# Designing a nanobody against a Paraburkholderia methyltransferase family protein

Target sequence: MSTDKHWEKWGKTSPYYGVVSWPEFKEPELSTDAKQQFFEGGELYVSGMFNAIHRHLNPEFRADWAADFGCGVGRLIMPLSRRVKSAVGIDVSPSMLEEAARNVTREGIRNVEFVLSNDALTDLHGMFDLINSYIVFQHIPVERGMKLAEALLSHLSPGGIAVLHFTYDCNATRLTHTISWTRDHFAPAHWLANLARGRPMLEPTMQMNAYNVNRLLGLFRRCGIEKLHAEFTDHGAHGIQFFLLKAGAAQ

Starting nanobody, numbered sequentially rather than by an antibody scheme: EVQLVESGGGTVQPGGSLRLSCEVSGTGFILLRFGWDRQAPGKQRELVATIYRNGFTSYADSVKGRFAISRDKDKNTVYLEMNNLKPEDTAVYYCDVIYLSDPKKRSPLSWGQGTQVTVSS

Predicted complex (target, then binder):
């Protein structure tokens, strides 16, 4: 079953739940407080991302042109847009992009555009100083995801930085591991245990794909990445976030 | 560099309609995204409508259902159809664009000079 079909289903019915699987985001009509909390989390991520870049790769890094692959309803592209001259949101779901467009307009954000994703990113134009993708590749079959990561990195400017998140291991009992992590890290963990009796959260509508790290490193080197910083993440699976510095132009 | 020229403003009574136009001229560019903003006296600029290259549109809550943005690809022109106009819609209306001047160079926002819309009883 196509990952694009599953994401479009969530975009049409529960766009916020498809991005963050908390119960309060499952309803098509979110309260103002739930939306605010959701977007405040995006601001924290973007701040942390720039702090990590400055600390580990380039303390003077600045980006004029940014892209967010798998932007969903715009949770991360909106805080990104406030730090750059122009940002591009990329997603496979037209319904997610429509909601993202509503969100950026509501916030008066003018420097964002949106692109529908395909396997070759043929509608993505220009080069970017910063490319972000967070909790996206784990929902993409590995061979397709490797091609998409390569296509994204081909749009990375010399001296640019890509921040790409992957899942590297989900071979422990997938069901037990996902349930345990969810209970440990989400406030409604007890209601998730109750839902497990009905099992809507255990169904593979959001497939989890583990990537081979050696293959990723090979891909990054072929794409001209010269420095790497990595951080583990624990968001329902064994995750890793790569901060990738592309070799600069000549001296 | 692109140039943006707004037209179609004027004075109408409440409940009236206007069609604003924004013509984009210049050479060697790819248009990415268009927006319409407005600024009433003493207020901050408000983004009221957006059309993206993929055809998606979005609107501020204050104009949703009354305004419609559209694009004529053959003429490099963007329109704002404004219906059921209210005194609160009185403002200078500006169009803006994001574009590529070559395959590797993005421009930030470019702005037009604006066109006045006045809704008066």
């Amino acid at each position: 079953m196509s990952t694009d079909k599953h994401w479009e289903k969530w975009g049409k019915t529960s766009p916020y739940y498809g991005v963050v699987s908390w119960p309060e985001f499952k309803e098509p009509e979110l309260s103002t407080d739930a939306k605010q909390q959701f977007f405040e989390g995006g601001e924290l991520y973007v701040s942390g991302m720039f702090n990590a870049i400055h600390r580990h790769l380039n303390p003077e890094f600045r980006a004029d042109w940014a892209a967010d692959f798998g932007c969903g309803v715009g949770r991360l592209i909106m805080p990104l847009s406030r730090r750059v001259k122009s940002a591009v949101g990329i997603d496979v779901s037209p319904s997610m992009l429509e909601e993202a467009a509503r969100n950026v307009t509501r916030e008066g954000i003018r420097n964002v555009e949106f692109v529908l994703s395909n396997d070759a990113l043929t509608d993505l134009h220009g080069m970017f100083d910063l490319i972000n993708s967070y909790i996206v590749f784990q929902h993409i079959p590995v061979e397709r995801g490797m091609k998409l990561a390569e296509a994204l990195l081909s749009h990375l400017s010399p001296g640019g930085i890509a921040v790409l998140h992957f899942t590297y291991d989900c071979n422990a009992t997938r069901l037990t591991h996902t349930i345990s992590w969810t209970r440990d890290h989400f406030a409604p963990a007890h209601w998730l245990a109750n839902l497990a009796r009905g099992r809507p959260m255990l169904e593979p509508t959001m497939q989890m794909n583990a990537y081979n790290v050696n293959r990723l490193l090979g891909l990054f080197r072929r794409c001209g990445i010269e420095k790497l910083h990595a951080e583990f993440t624990d968001h329902g699976a064994h995750g890793i976030q790569f901060f990738l510095l592309k070799a600069g132009a000549a001296q | 560099e692109v140039q943006l020229v707004e037209s179609g403003g004027g004075t109408v009574q409440p409940g009236g309609s206007l069609r604003l136009s924004c013509e984009v001229s210049g050479t060697g560019f790819i248009l990415l995204r268009f927006g319409w903003d407005r600024q009433a006296p003493g207020k901050q600029r408000e983004l009221v409508a957006t059309i993206y290259r993929n055809g998606f549109t979005s609107y501020a809550d204050s104009v949703k259902g009354r305004f419609a943005i559209s694009r004529d690809k053959d003429k490099n022109t963007v329109y704002l159809e404004m219906n059921n106009l209210k005194p609160e819609d009185t403002a200078v209306y500006y169009c803006d664009v994001i574009y590529l001047s070559d395959p590797k160079k993005r421009s930030p926002l470019s702005w037009g000079q604006g066109t006045q819309v006045t809704v008066s009883s």

However plausible they look, all structures and binding effects here are computed, not measured.

## CDR3 and its neighbouring loops

Problem: Do the CDR3 mutations I98H, K104H and R106Q together raise predicted binding?

Solution: They don't; they lower it sharply. H98 adds a hydrogen bond to target S86, but H104 slips off target M127. Neutral Q106 loses arginine's salt bridge to target E113 and its packing on target W65 and F128. These losses probably outweigh the gain, and the starting design remains the parent sequence.

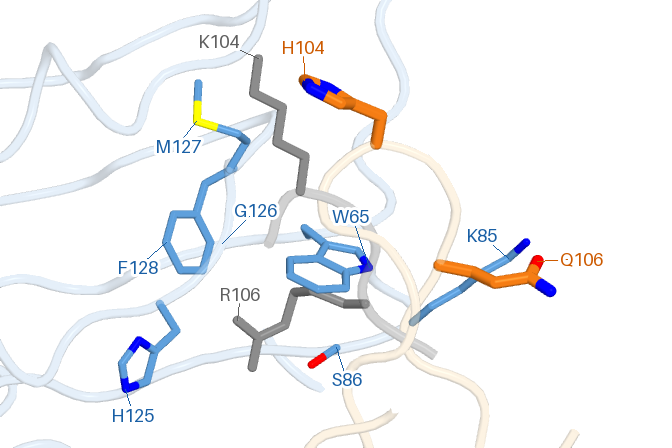
R106Q and K104H near target W65, M127 and F128, with old side chains gray, new ones orange and target residues blue. The close-ups each come from a single predicted structure, whose polar contacts are dashed; only those that persist from model to model count as bonds in the text.

Problem: What is your verdict on L32R in CDR1 with R106P in CDR3: a help, a hindrance, or neither?

Solution: A predicted hindrance. R32 adds a salt bridge to target E113, which leucine only packs against. P106 gives up its own bridge to that glutamate, though it packs on target W65 and hydrogen-bonds to it through the backbone. This candidate cannot tell us which mutation is responsible.

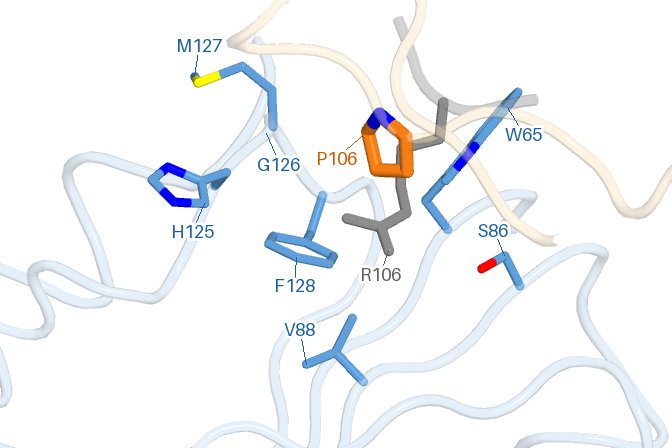
R106P beside target W65, S86 and F128.

Problem: Could Y52H and S58R in CDR2, with S107R in CDR3, weaken the interaction?

Solution: Yes, they likely weaken it greatly. In the parent sequence, Y52 rests on target A101, E113 and F114, S58 hydrogen-bonds to target T105, and S107 grazes target W65. The candidate cannot be placed reliably, so its new contacts are unknown.

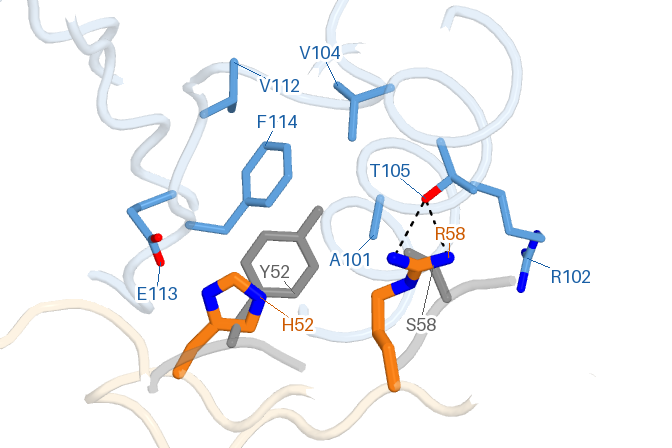
Y52H and S58R near target A101, T105 and F114.

Problem: Would L32R alone count as an affinity-maturing mutation?

Solution: No, it erodes predicted affinity. Arginine keeps the packing on target E113, adds a salt bridge to it and hydrogen-bonds to the backbone of target D123. The contacts don't explain the decline, although stripping water from a charged group can cost more than its new bonds repay.

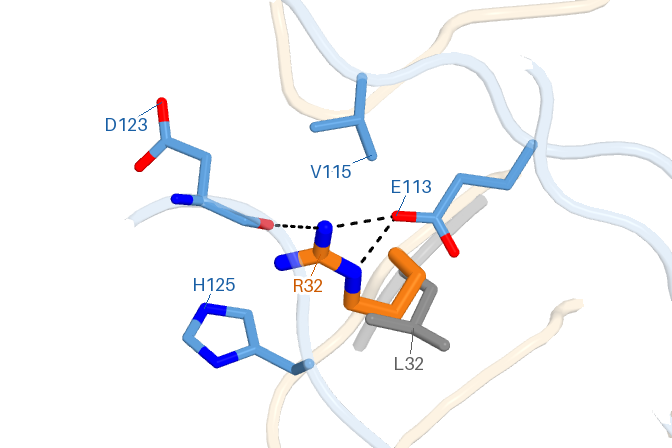
L32R beside target E113 and D123.

## Around target N111 to F114

Problem: Sort I98L, in CDR3, into one of three bins: stronger binder, weaker binder, or no change.

Solution: Stronger binder, as modelled. Isoleucine packs on target N111, while leucine also reaches target S86 and V112. Leucine branches farther from the backbone, which plausibly fits this surface better. Although binder R45 loses a backbone hydrogen bond to target R110 and binder K104 loosens from target M127, I98L joins the parent sequence.

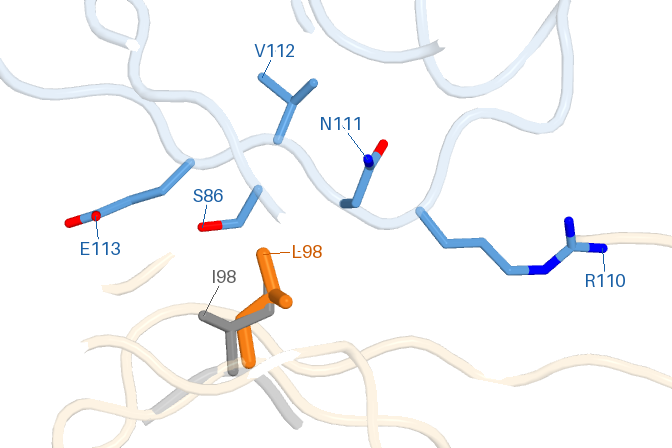
I98L beside target S86, N111 and V112.

Problem: Say whether Y52R and S58A in CDR2, with L109N in CDR3, raise predicted binding.

Solution: They don't; they lower it. R52 keeps tyrosine's packing on target A101 and F114 and forms a salt bridge with target E113, while binder R106 loses its bridge there. N109 adds a hydrogen bond to the backbone of target R110. A58, lacking a hydroxyl, drops serine's bonds to target A101 and T105, which may contribute to the decline.

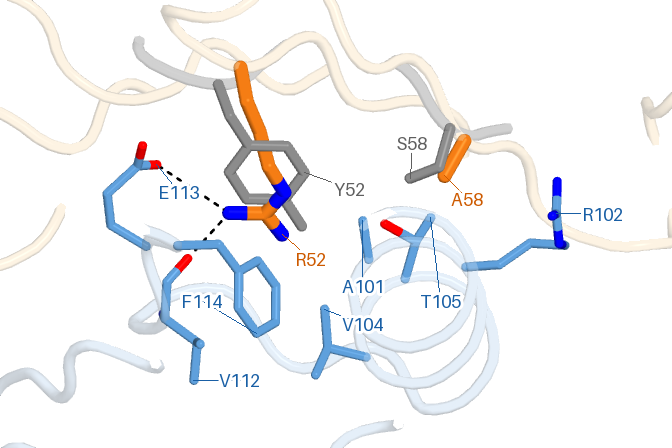
Y52R and S58A near target A101, T105 and E113.

Problem: Are R53G in CDR2 and L98T in CDR3 a help, a hindrance, or neither?

Solution: A major hindrance to predicted binding. R53 forms a salt bridge with target E113 and hydrogen-bonds to target H125 and the D123 backbone, whereas glycine holds no lasting contact. The shorter, polar T98 loses leucine's packing on target S86, N111 and V112. Either loss could matter.

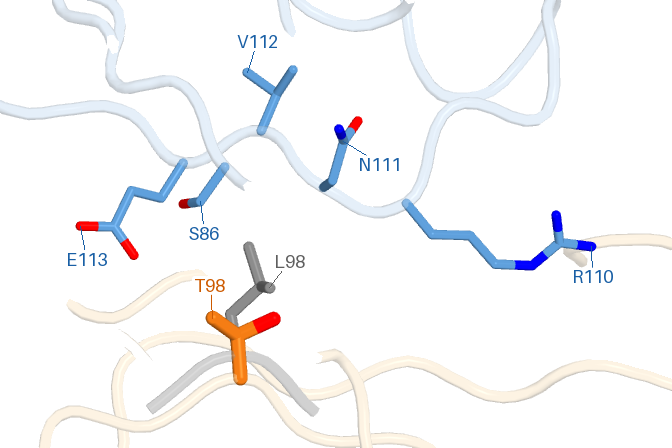
L98T near target S86, N111 and V112.

Problem: Could R33P in CDR1, with R53Y and Y59L in CDR2, weaken the interaction?

Solution: Yes, a severe weakening is predicted. In the parent sequence, R33 hydrogen-bonds to the backbone of target R110, R53 pairs with target E113, and Y59 only brushes target T105. Proline cannot donate hydrogen bonds and tyrosine lacks the charge, but with no trustworthy binding geometry this explanation stays tentative.

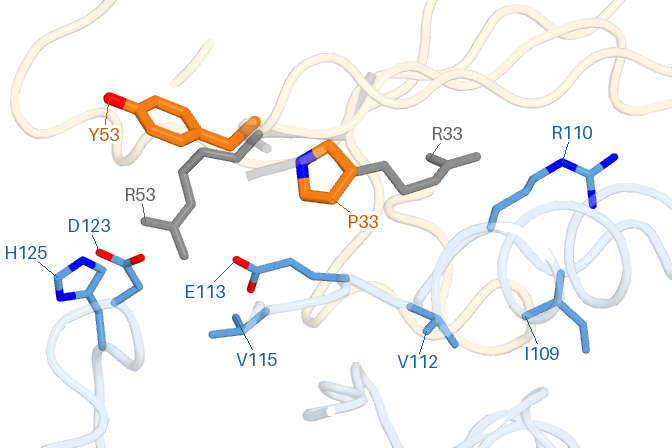
R53Y and R33P near target R110, E113 and D123, with the candidate laid onto the parent sequence's pose.

Problem: Would R53G, with D96Q and L98I in CDR3, mature affinity?

Solution: No, predicted affinity falls steeply. G53 again forfeits arginine's polar contacts, and I98 retreats from target S86 and V112 to N111 alone. Position 96 hardly meets target R110 in either form. Since this also undoes the helpful I98L, we cannot isolate the cost of R53G.

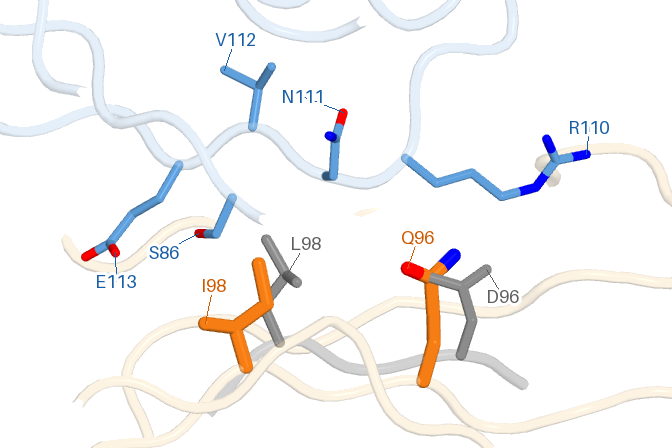
L98I and D96Q near target R110, N111 and V112.

## The CDR3 tip and the face of CDR2

Problem: Where do the CDR3 mutations K104N, R106P and S107G belong: stronger binder, weaker binder, or no change?

Solution: Stronger binder, by prediction. N104 settles onto target M127, which lysine only skims. P106 trades arginine's salt bridge with target E113 for packing on target D64, W65, K85 and S86, while position 107 stays peripheral. Binder L32 and L100 also gain packing on target W65. Rigid proline beside flexible glycine may reshape the loop favorably, and all three enter the parent sequence with shared credit.

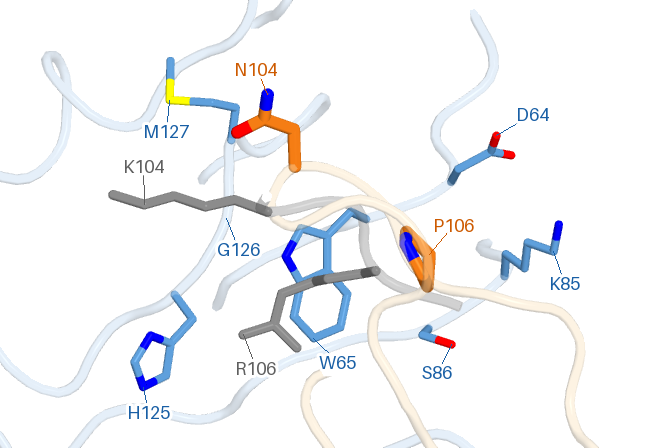
R106P and K104N near target D64, W65, K85 and M127.

Problem: Do S58H in CDR2, plus D96Y and P103T in CDR3, raise predicted binding?

Solution: They don't; it drops markedly. H58 packs on the target helix but loses serine's hydrogen bonds to A101 and T105, and binder T50 loses its bond to target T105 too. Y96 gains packing on target R110, while T103 loses proline's faint touch on target G126. The lost helix bonds are a plausible cause.

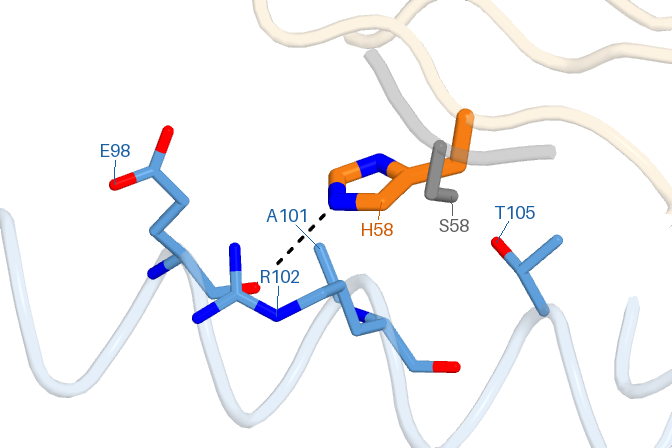
S58H against target A101, R102 and T105.

Problem: How would you judge Y52D in CDR2 with N104T and L109I in CDR3: help, hindrance, or neither?

Solution: A large predicted hindrance. T104 still packs on target M127, and I109 adds target N111 to its contact with R110. D52, however, barely reaches target F114 and leaves A101 and E113. A short, negative side chain probably suits this largely nonpolar patch beside a glutamate poorly.

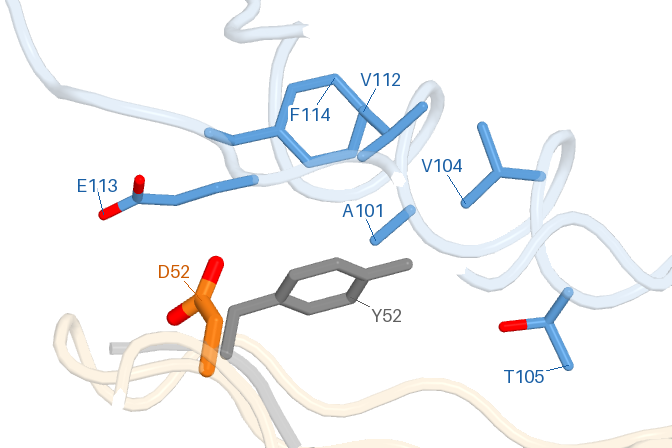
Y52D near target A101, E113 and F114.

Problem: Could the CDR2 pair Y52N and Y59R weaken the interaction?

Solution: Yes, it likely weakens it considerably. No dependable pose emerges, so we can only reason from the parent sequence. There Y59 scarcely meets target T105, while Y52 covers target A101 and F114, making the loss of its ring the likelier cause.

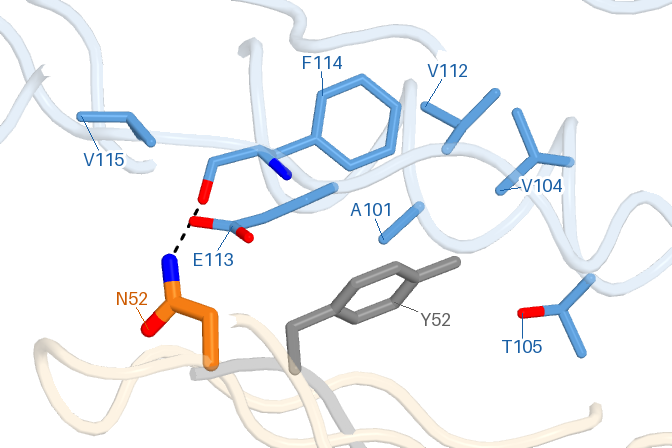
Y52N near target A101, E113 and F114.

## Target R110 and the surrounding helix and strands

Problem: Is R33Y, in CDR1, an affinity-maturing mutation?

Solution: No, it erodes predicted affinity badly. Tyrosine keeps the packing and hydrogen bond at target R110, but arginine's backbone bond to target E113 disappears. Binder D96 gains a salt bridge with target R110, yet binder L32 leaves target W65, and binder T50 and S58 lose contacts with target T105. The bulky ring may shift how the whole nanobody sits.

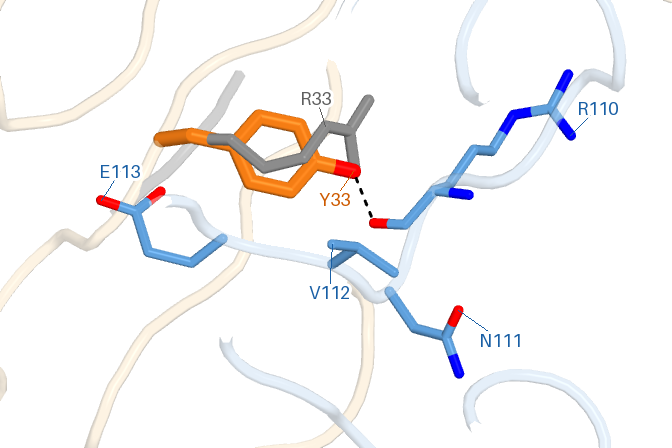
R33Y beside target R110 and E113.

Problem: Sort F56Y in CDR2, with L98V and N104Y in CDR3: stronger binder, weaker binder, or no change?

Solution: A much weaker binder, as computed. Y56 stays on target L97 and E98 but loses P94. The smaller V98 gives up leucine's packing on target N111, V112 and E113, and Y104 moves from target M127 to G126. Poorer packing at several sites probably adds up.

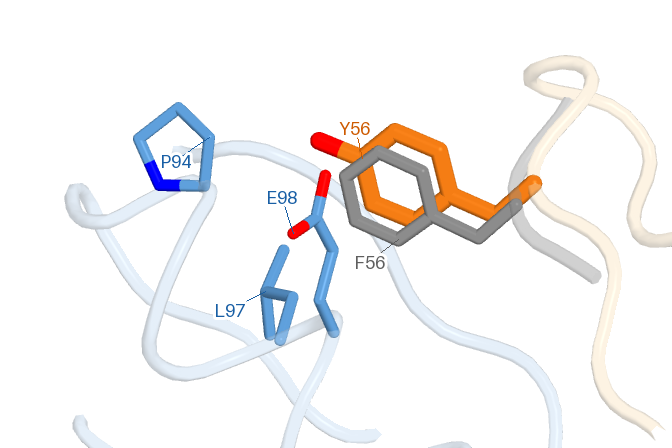
F56Y against target P94, L97 and E98.

Problem: Say whether Y52F in CDR2 and P108E in CDR3 raise predicted binding.

Solution: They do. F52 keeps the ring on target A101 and F114 while shedding the hydroxyl and the contact with target E113. P108 only grazes target K85 and E108 has no stable partner, but neighbouring G107 gains a backbone hydrogen bond to target S86. Some contacts fade, including binder L32 on target W65. A less polar ring or a freer loop could explain the gain, and both mutations are carried forward.

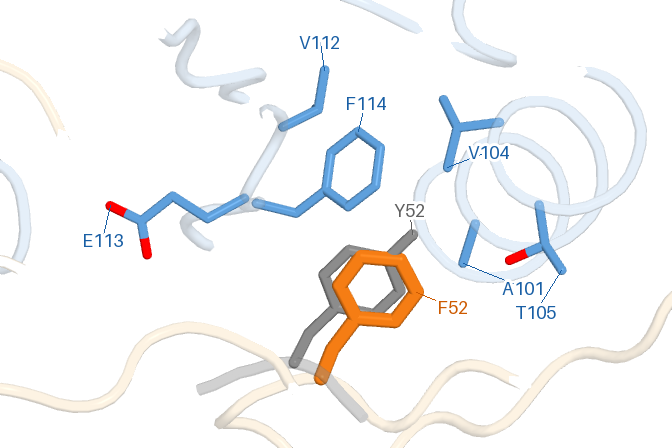
Y52F beside target A101, E113 and F114.

Problem: Are the CDR3 mutations L98Y and P103S a help, a hindrance, or neither?

Solution: A serious hindrance, as predicted. Y98 keeps leucine's packing on target N111 and V112 and adds hydrogen bonds to target S86 and the N111 backbone. Position 103 stays marginal, near target W65 and G126. The contacts don't account for the drop.

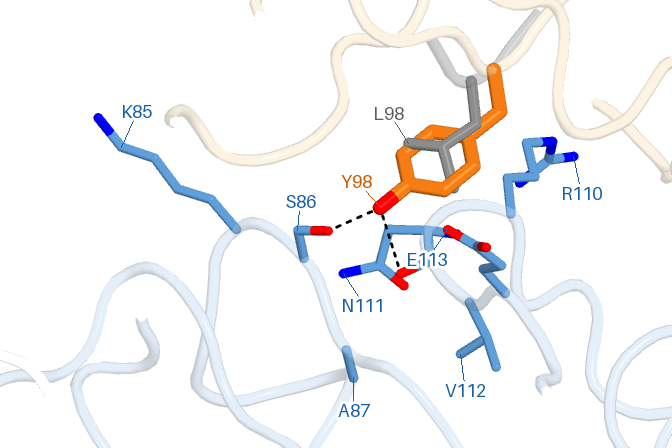
L98Y among target S86, N111 and V112.

## What the target asks of a binder

The best design carries Y52F, I98L, K104N, R106P, S107G and P108E. It is predicted to bind far better than the start, with a confidently modelled interface.

Final sequence: EVQLVESGGGTVQPGGSLRLSCEVSGTGFILLRFGWDRQAPGKQRELVATIFRNGFTSYADSVKGRFAISRDKDKNTVYLEMNNLKPEDTAVYYCDVLYLSDPNKPGELSWGQGTQVTVSS

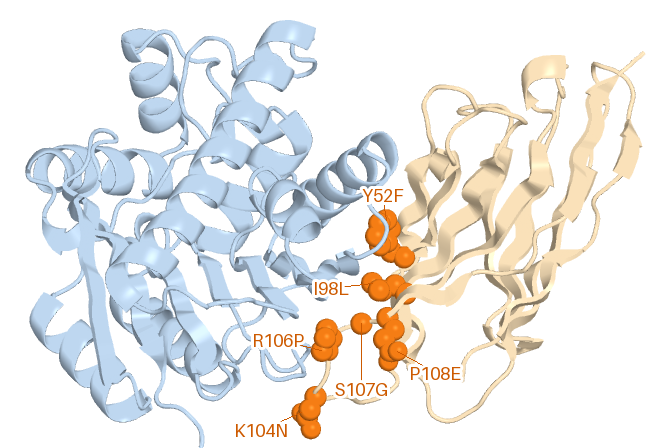
The final complex, with the target pale blue, the binder pale orange and side chains that differ from the start as orange spheres.

Along the target helix, the predictions favor nonpolar rings and small hydroxyl groups: binder F52 on target A101 and F114, F56 on target P94, L97 and E98, and T50 and S58 hydrogen-bonding to target T105. Around target R110, they favor keeping binder R33, in a site completed by the salt bridge from binder D37 and packing from binder L47, L109 and W111.

In CDR3, they favor leucine at 98 against target N111 and V112, and a loop that lays L100 and P106 on target W65, with the G107 backbone bonding to target S86. The clearest evidence, from single mutations, supports L32, R33 and L98.

The predictions discourage arginine at 32 and tyrosine at 33. Less certainly, since these come with other mutations, they discourage replacing R53 or S58, putting histidine, arginine, aspartate or asparagine at 52, and putting smaller or aromatic residues at 98. Here an extra salt bridge or hydrogen bond is no guarantee of better predicted binding.